Side-chain changes in a minibinder against a CI repressor domain protein

The target is a bacteriophage CI repressor N-terminal domain-containing protein from Enterobacteriaceae, modelled with this sequence: MSIILEELHDRLVEELKRVGPRTVAKLTGISRATIYNWMEKGNTPLDKLALLDAAGIDVTYILTGQCAPGSIVERPSLTTRQAALLDNYEHLNDSDKKALERTAFALAEQGKVSKKTKTAS

The starting design is a helical minibinder of 68 residues: SGAAARRRRARRRIREKFIRMLRGQLSDAEIERVREEAKGVEGMEALFEVLYRSYLPTKREREAAAAQ

Folding the sequences together gives this model.
């Protein structure tokens, strides 16, 4: 029960950040102070969710963790390629899992370094 | 107060039924009962209608798949 409420609250905060607390306040008439309080206090305003929907908040996502059918909202979810990568990873033995982890880390670090001009030393 | 506590419990019970509806776990008859229950709780009727719009496309997809 409390874990479910925390998940709802996390998704509410995620949605408020995505749309923007100030934008939500403007569109709904709810004070910014009230909205920030919801984000801080773990409160999920069930009686206000219909109003938040009108401001672009995906209330189906908040309640279930799944986006509304036909939603155009981009959320932090796995692409098909990312999901396939994780599936492959799960089928590796422990040694190969560690090797993949090291390789991904090294390649990511190379990408960060390649964005900087090389300094002569 | 006890009245506020009863309202909070009523909203929570209705929220749980909304979630079951959205997951396809309620029959049409059960959904109509949820609609009627929502009318008696402030803010929940409007929320039901918002969520029901999301439920209908999912229901149609399930019905289309079953017809194949």
């Amino acid at each position: 029960m409390s874990i479910i409420l925390e998940e709802l609250h996390d998704r509410l905060v995620e949605e408020l950040k995505r749309v923007g607390p100030r934008t939500v306040a403007k569109l709904t008439g709810i004070s910014r102070a009230t909205i920030y309080n919801w984000m801080e206090k773990g409160n999920t305003p069930l009686d206000k969710l219909a109003l938040l929907d009108a401001a672009g908040i995906d209330v189906t996502y908040i309640l279930t963790g799944q986006c509304a059918p036909g939603s155009i909202v981009e959320r932090p979810s796995l692409t098909t390629r990312q999901a396939a990568l994780l599936d492959n990873y799960e089928h590796l033995n422990d040694s190969d899992k560690k090797a993949l982890e090291r390789t991904a880390f090294a390649l990511a670090e190379q990408g960060k370094v390649s964005k900087k001009t090389k300094t002569a030393s | 107060s006890g009245a506020a506590a009863r309202r909070r419990r009523a909203r929570r019970r209705i929220r749980e039924k909304f979630i079951r509806m959205l997951r396809g776990q309620l029959s049409d008859a059960e959904i109509e009962r949820v609609r009627e229950e929502a009318k008696g709780v402030e803010g929940m009727e409007a929320l039901f209608e918002v969520l029901y719009r999301s439920y209908l496309p999912t229901k149609r997809e399930r019905e289309a798949a079953a017809a194949q």

The site is a largely helical, nonpolar surface formed by target L8, L46, L49, A50, V59 and L63, together with the polar D53, T60 and T64 and the loop residue P69. The binder meets it with R15, I19 and L22 from helix 1, and M44, L47, V50, L51 and P57 from helix 3. Binder R53 forms a salt bridge with target D53, and binder S54 a hydrogen bond with target T60. All structures and outcomes here are computed rather than measured, and may be mistaken.

Compared with the starting design, the I19Y variant is predicted to be a far weaker binder. Binder I19, in helix 1, rests against target L63, a match of two aliphatic side chains. With tyrosine there, the binder has no reliable placement on the target, which suggests that a long, rigid ring does not fit this space.

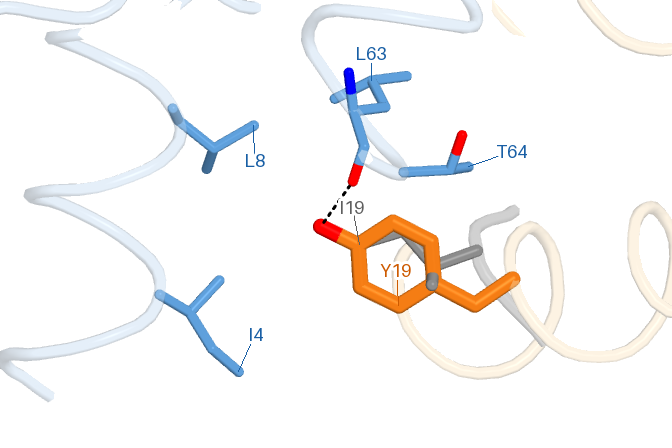
I19Y near target I4, L8, L63 and T64, with the old side chain in gray, the new one in orange and target residues in blue. In every panel, a dashed line is a polar contact in that particular model; the description keeps to bonds found in a majority of the models.

The modelled grip of the L47Y variant loosens greatly. Binder L47, in helix 3, makes a leucine-to-leucine contact with target L49, while the variant yields no well-defined complex. Tyrosine adds both bulk and a hydroxyl, and either could be hard to accommodate against a nonpolar surface.

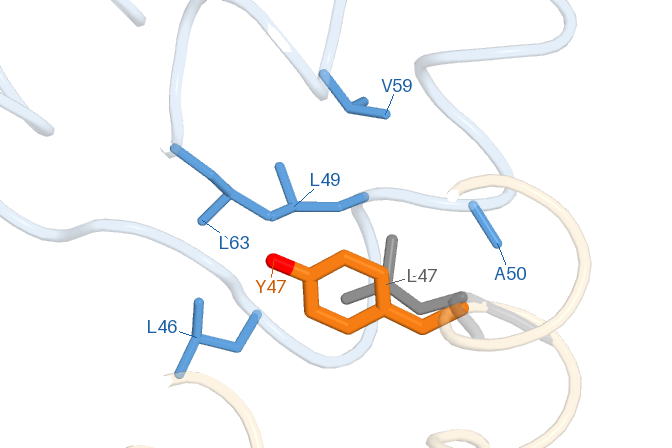
L47Y, overlaid on the earlier pose, with target L46, L49, A50, V59 and L63.

With V50N applied, binding is expected to be sharply reduced. Binder V50, in helix 3, lies against target A50 and D53, and the binding mode becomes uncertain once it is replaced. Asparagine is close to valine in size, so its polarity or its poorer fit in a helix is a likelier cause than crowding.

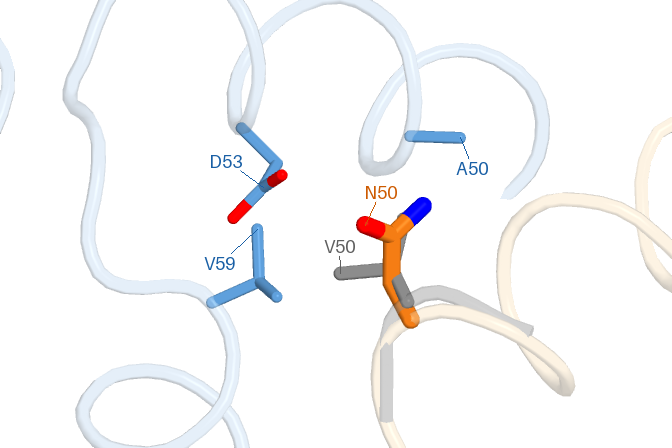
V50N, overlaid on the earlier pose, with target A50, D53 and V59.

The E16L mutation is computed to be unfavorable for binding. Binder E16, in helix 1, only grazes target M1, yet the leucine variant cannot be placed with confidence. So slight a contact does not explain the loss.

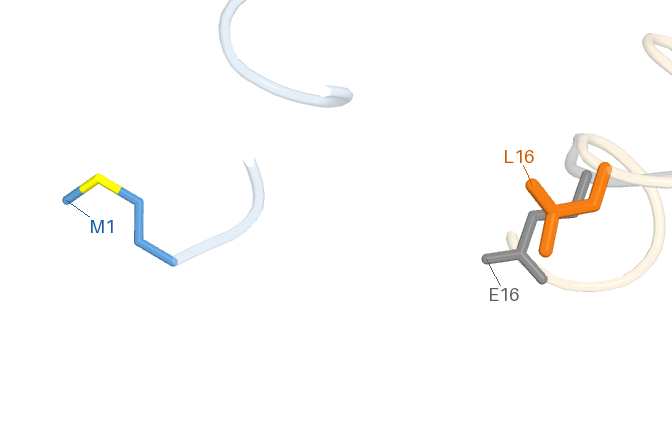
E16L beside target M1.

Swap in I19F and the design ends up a much weaker binder in the prediction. The contact of binder I19 with target L63 again gives way to an ill-defined complex. Phenylalanine lacks the hydroxyl of tyrosine and also fares badly, so the size or shape of the ring is probably the shared problem.

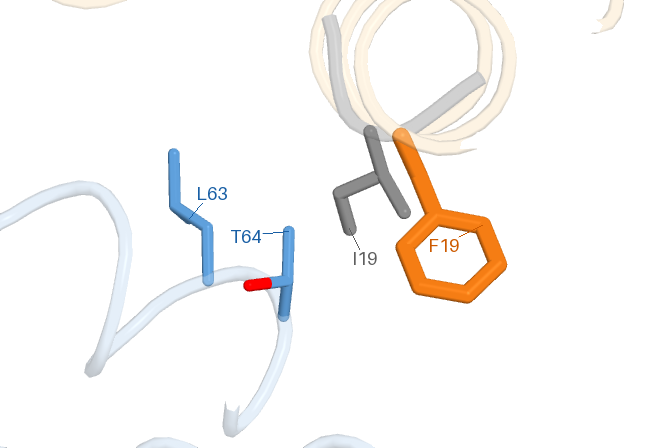
I19F, overlaid on the earlier pose, with target L63 and T64.

No real effect on affinity is expected from L51Y. Binder L51, in helix 3, sits against target V59 and L63. The tyrosine contacts target L49 and L63 and makes a hydrogen bond to the backbone of target L46, but the binder adopts a different pose. One arrangement seems to be traded for another of similar worth, and leucine is retained.

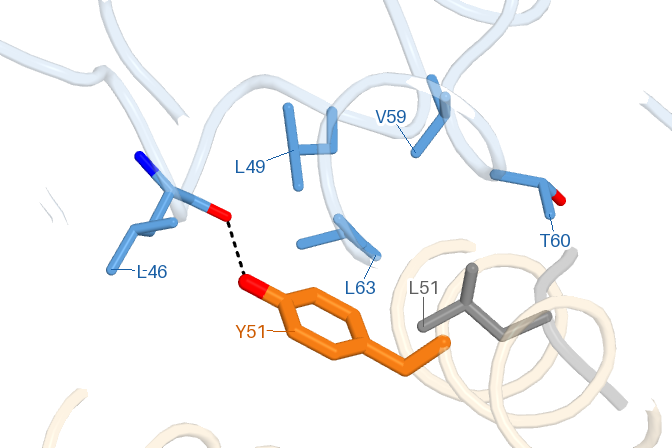
L51Y among target L46, L49, V59, T60 and L63.

Against the best design so far, which is still the starting one, the A46I variant is predicted to bind far more weakly. Binder A46, in helix 3, just brushes target A50, and isoleucine leaves no dependable pose. The light contact need not mean spare room: a larger, beta-branched side chain may crowd the interface or disturb the binder's own helix.

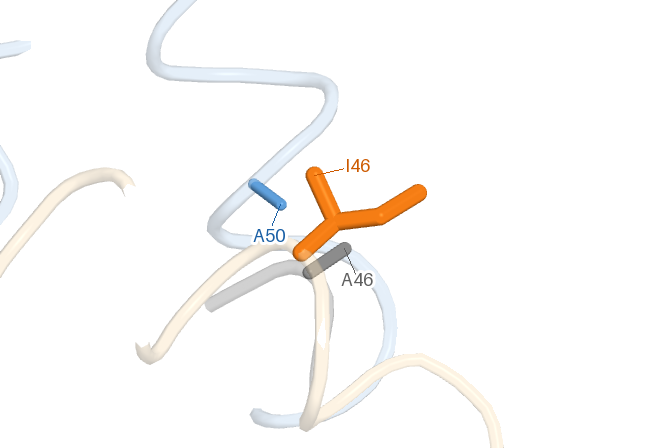
A46I, overlaid on the earlier pose, with target A50.

The computed grip of the R23K variant neither tightens nor loosens. Binder R23, in helix 1, makes only glancing contact with target T64, and lysine keeps the charge without any lasting contact. Little appears to depend on that touch, and the mutation is not carried forward.

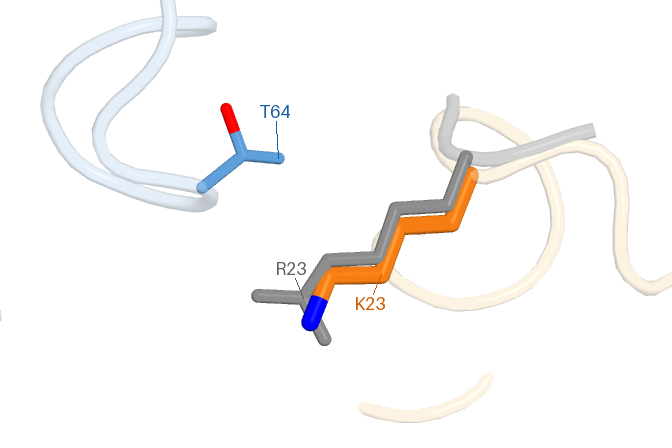
R23K beside target T64.

With R12E applied, predicted binding is enhanced, and this variant becomes the best design so far. Binder R12, in helix 1, has no persistent partner on the target, and the glutamate only skims target L46, so the contacts do not account for the gain. The position lies in an arginine-rich stretch, where a negative charge may ease repulsion and steady the helix.

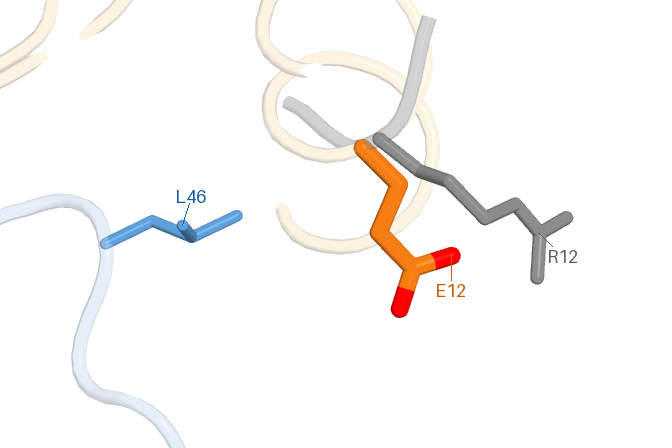
R12E beside target L46.

The R15V mutation, added to R12E, is computed to be favorable for binding and is carried forward. At this helix 1 position, arginine and valine both lie against target L46 and L63. A compact nonpolar side chain plausibly covers these leucines better than a long, flexible, charged one. Elsewhere, binder L47 gains contact with target A50, while binder L51 loses contact with target V59.

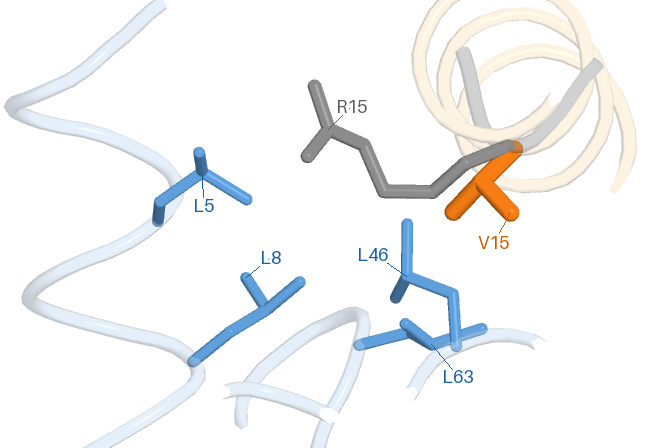
R15V among target L5, L8, L46 and L63.

Swap in R11Q and the variant is expected to bind much like the best design so far. Binder R11, in helix 1, now lies against target D47, whereas glutamine leans on target L46. Binder R8 also reaches target L46 and forms a hydrogen bond to the backbone of target T44. The new contacts may simply offset the old one, and arginine stays.

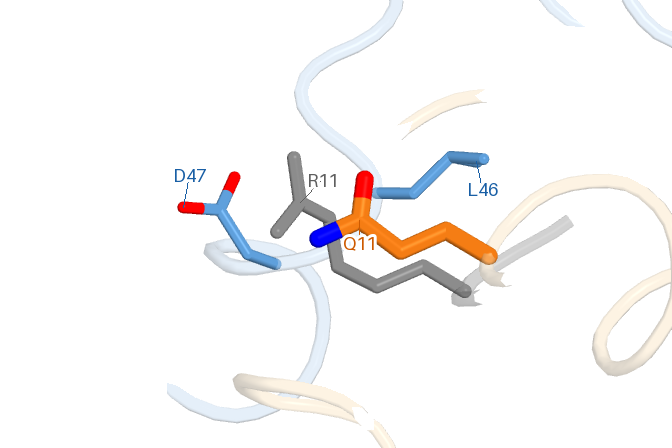
R11Q with target L46 and D47.

The predicted effect of R23L on affinity is negligible. Leucine turns the marginal contact of binder R23 with target T64 into fuller packing, but is not adopted. Since arginine, lysine and leucine all serve about equally, this position probably contributes little to recognition.

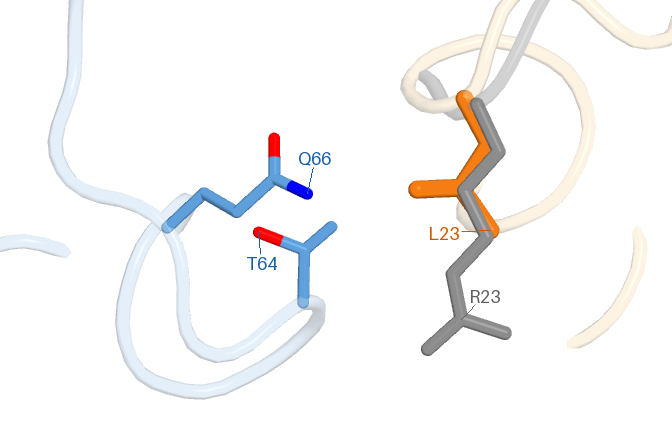
R23L with target T64 and Q66.

Relative to the best design so far, the L22T variant is predicted to be the weaker binder. Binder L22, in helix 1, covers target T64, which the shorter threonine scarcely reaches. Binder L51 picks up target T60, but binder L47 loses target A50. The reach and nonpolar surface of leucine appear to help seat this part of the helix.

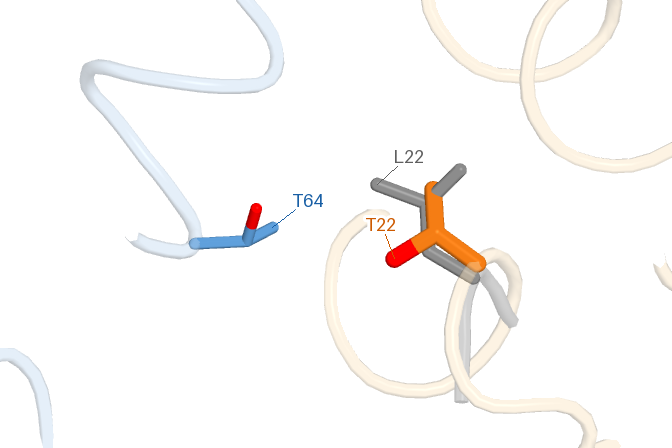
L22T beside target T64, with the earlier binder overlaid on the new pose.

The modelled grip of the M44Y variant is about unchanged, and methionine is kept. Binder M44, in helix 3, rests on target L46, and tyrosine holds that contact while extending to target D47. In exchange, binder R11, V15 and L47 lose their contacts with target D47, L63 and A50, respectively. The local gain and these losses seem to cancel.

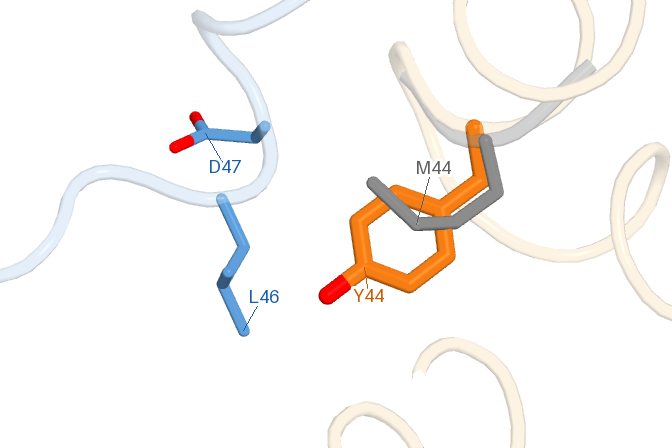
M44Y with target L46 and D47.

With R11Y applied, binding is expected to be greatly reduced. Binder R11 lies against the acidic target D47, but the tyrosine variant has no convincing bound arrangement. Because glutamine is tolerated here, loss of the positive charge is unlikely to be the whole cause. The position may need a flexible polar side chain and have no room for a ring.

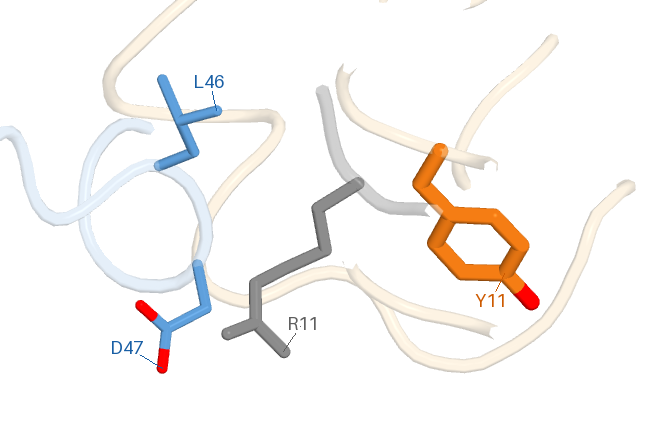
R11Y, overlaid on the earlier pose, with target L46 and D47.

The L51Y mutation, now made alongside R12E and R15V, is computed to be strongly unfavorable for binding. Binder L51 contacts target L63, and tyrosine again adds target L49 and the hydrogen bond to the backbone of target L46. As the pose shifts, binder L22, L47 and V50 gain contacts with target L63, D47 and V59, respectively. However, binder V15 and I19 both come off target L63, and binder R11 leaves target D47. Tyrosine seems to force a rearrangement in both backgrounds, one that costs little in the starting design but here displaces a better-seated helix 1.

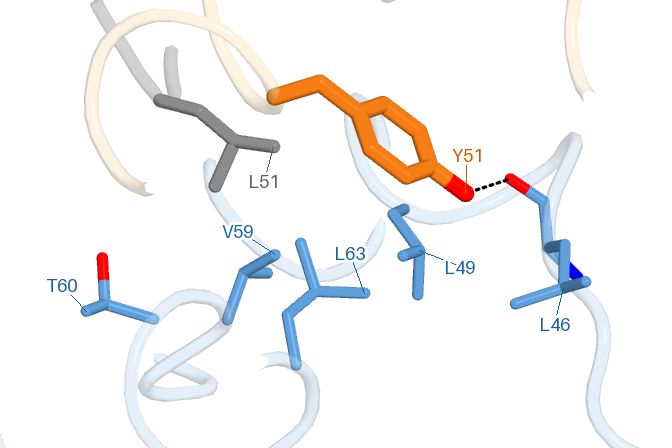
L51Y with target L46, L49, V59, T60 and L63.

Swap in M44I and the result is a far weaker binder by prediction. Isoleucine is nonpolar like binder M44, yet the packing against target L46 is replaced by an uncertain complex. Shape is the likely issue: methionine and the tolerated tyrosine both reach farther, and neither branches next to the backbone.

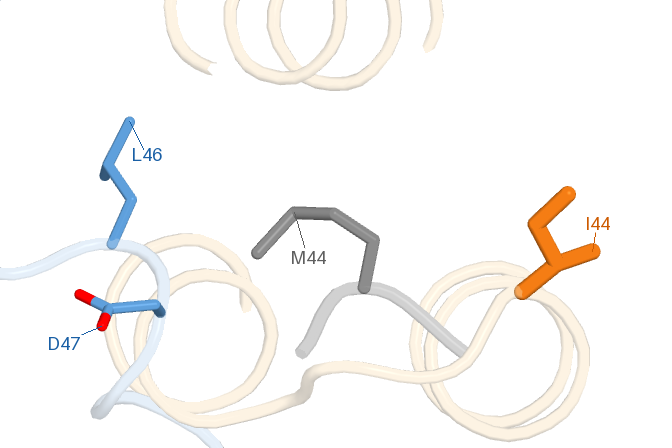
M44I, overlaid on the earlier pose, with target L46 and D47.

The expected effect of M44R on affinity is severely detrimental. Arginine has ample length and could in principle pair with target D47, but no trustworthy pose emerges. Taken with the other variants, this suggests that binder position 44 needs both reach and an uncharged, largely nonpolar surface to cover target L46.

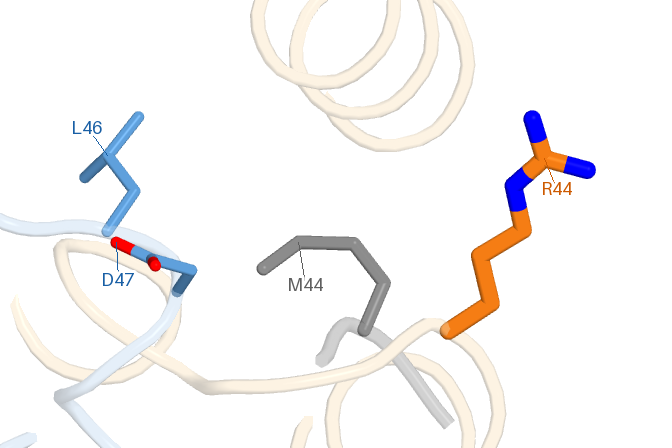
M44R, overlaid on the earlier pose, with target L46 and D47.

Compared with the best design so far, the T58L variant is predicted to be the stronger binder, and the mutation is kept. Binder T58, in helix 3, hardly reaches target P69, whereas leucine settles against this proline, which binder P57 also contacts. Better nonpolar coverage, perhaps helped by leucine's preference for helices, apparently outweighs the lost contact between binder V50 and target A50.

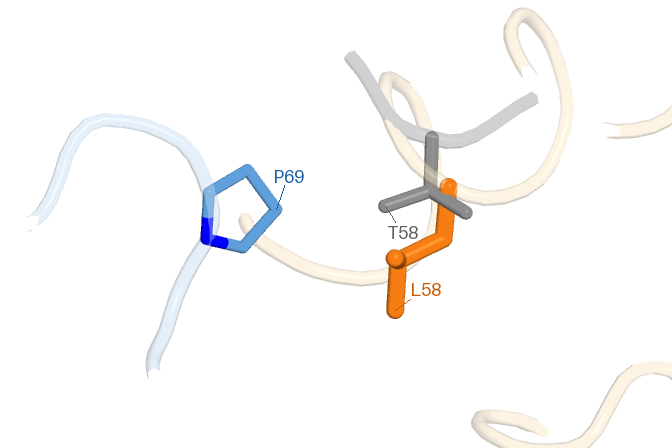
T58L beside target P69.

The best design overall carries R12E, R15V and T58L. Its interface is modelled with confidence, and it is predicted to bind far better than the starting design. Its sequence is: SGAAARRRRARERIVEKFIRMLRGQLSDAEIERVREEAKGVEGMEALFEVLYRSYLPLKREREAAAAQ

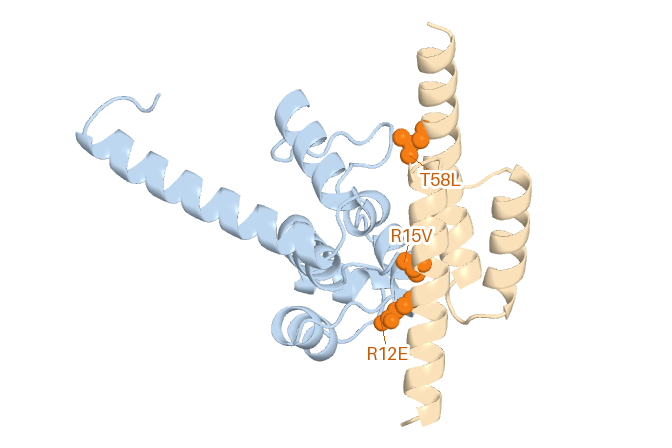
The whole final complex, with the target in pale blue, the binder in pale orange and the side chains that differ from the start as orange spheres.

The predictions favor a binder that covers this target's leucines with closely fitting, nonaromatic, nonpolar side chains. In helix 1, binder V15 spans target L46 and L63, binder I19 rests on target L63, and binder L22 reaches target T64. In helix 3, binder M44 covers target L46, binder L47 meets target L49 and A50, binder V50 lies against target D53, and binder L51 also contacts target L63. Binder P57 and L58 extend the interface to target P69. The hydrogen bond from binder S54 to target T60 persists, though no variant tests its worth. Around this core, the predictions favor glutamate at binder positions 12 and 16, arginine or glutamine at 11, and alanine at 46, while position 23 is permissive.

On the binder, the predictions argue against aromatic rings at 19, tyrosine at 11 and 47, and tyrosine at 51 once R12E and R15V are present. They also disfavor threonine at 22, asparagine at 50, leucine at 16, isoleucine at 44 or 46, and arginine at 44. A new contact or hydrogen bond is not enough in itself: the side chains predicted to do best suit their own patch of the target while leaving both helices seated.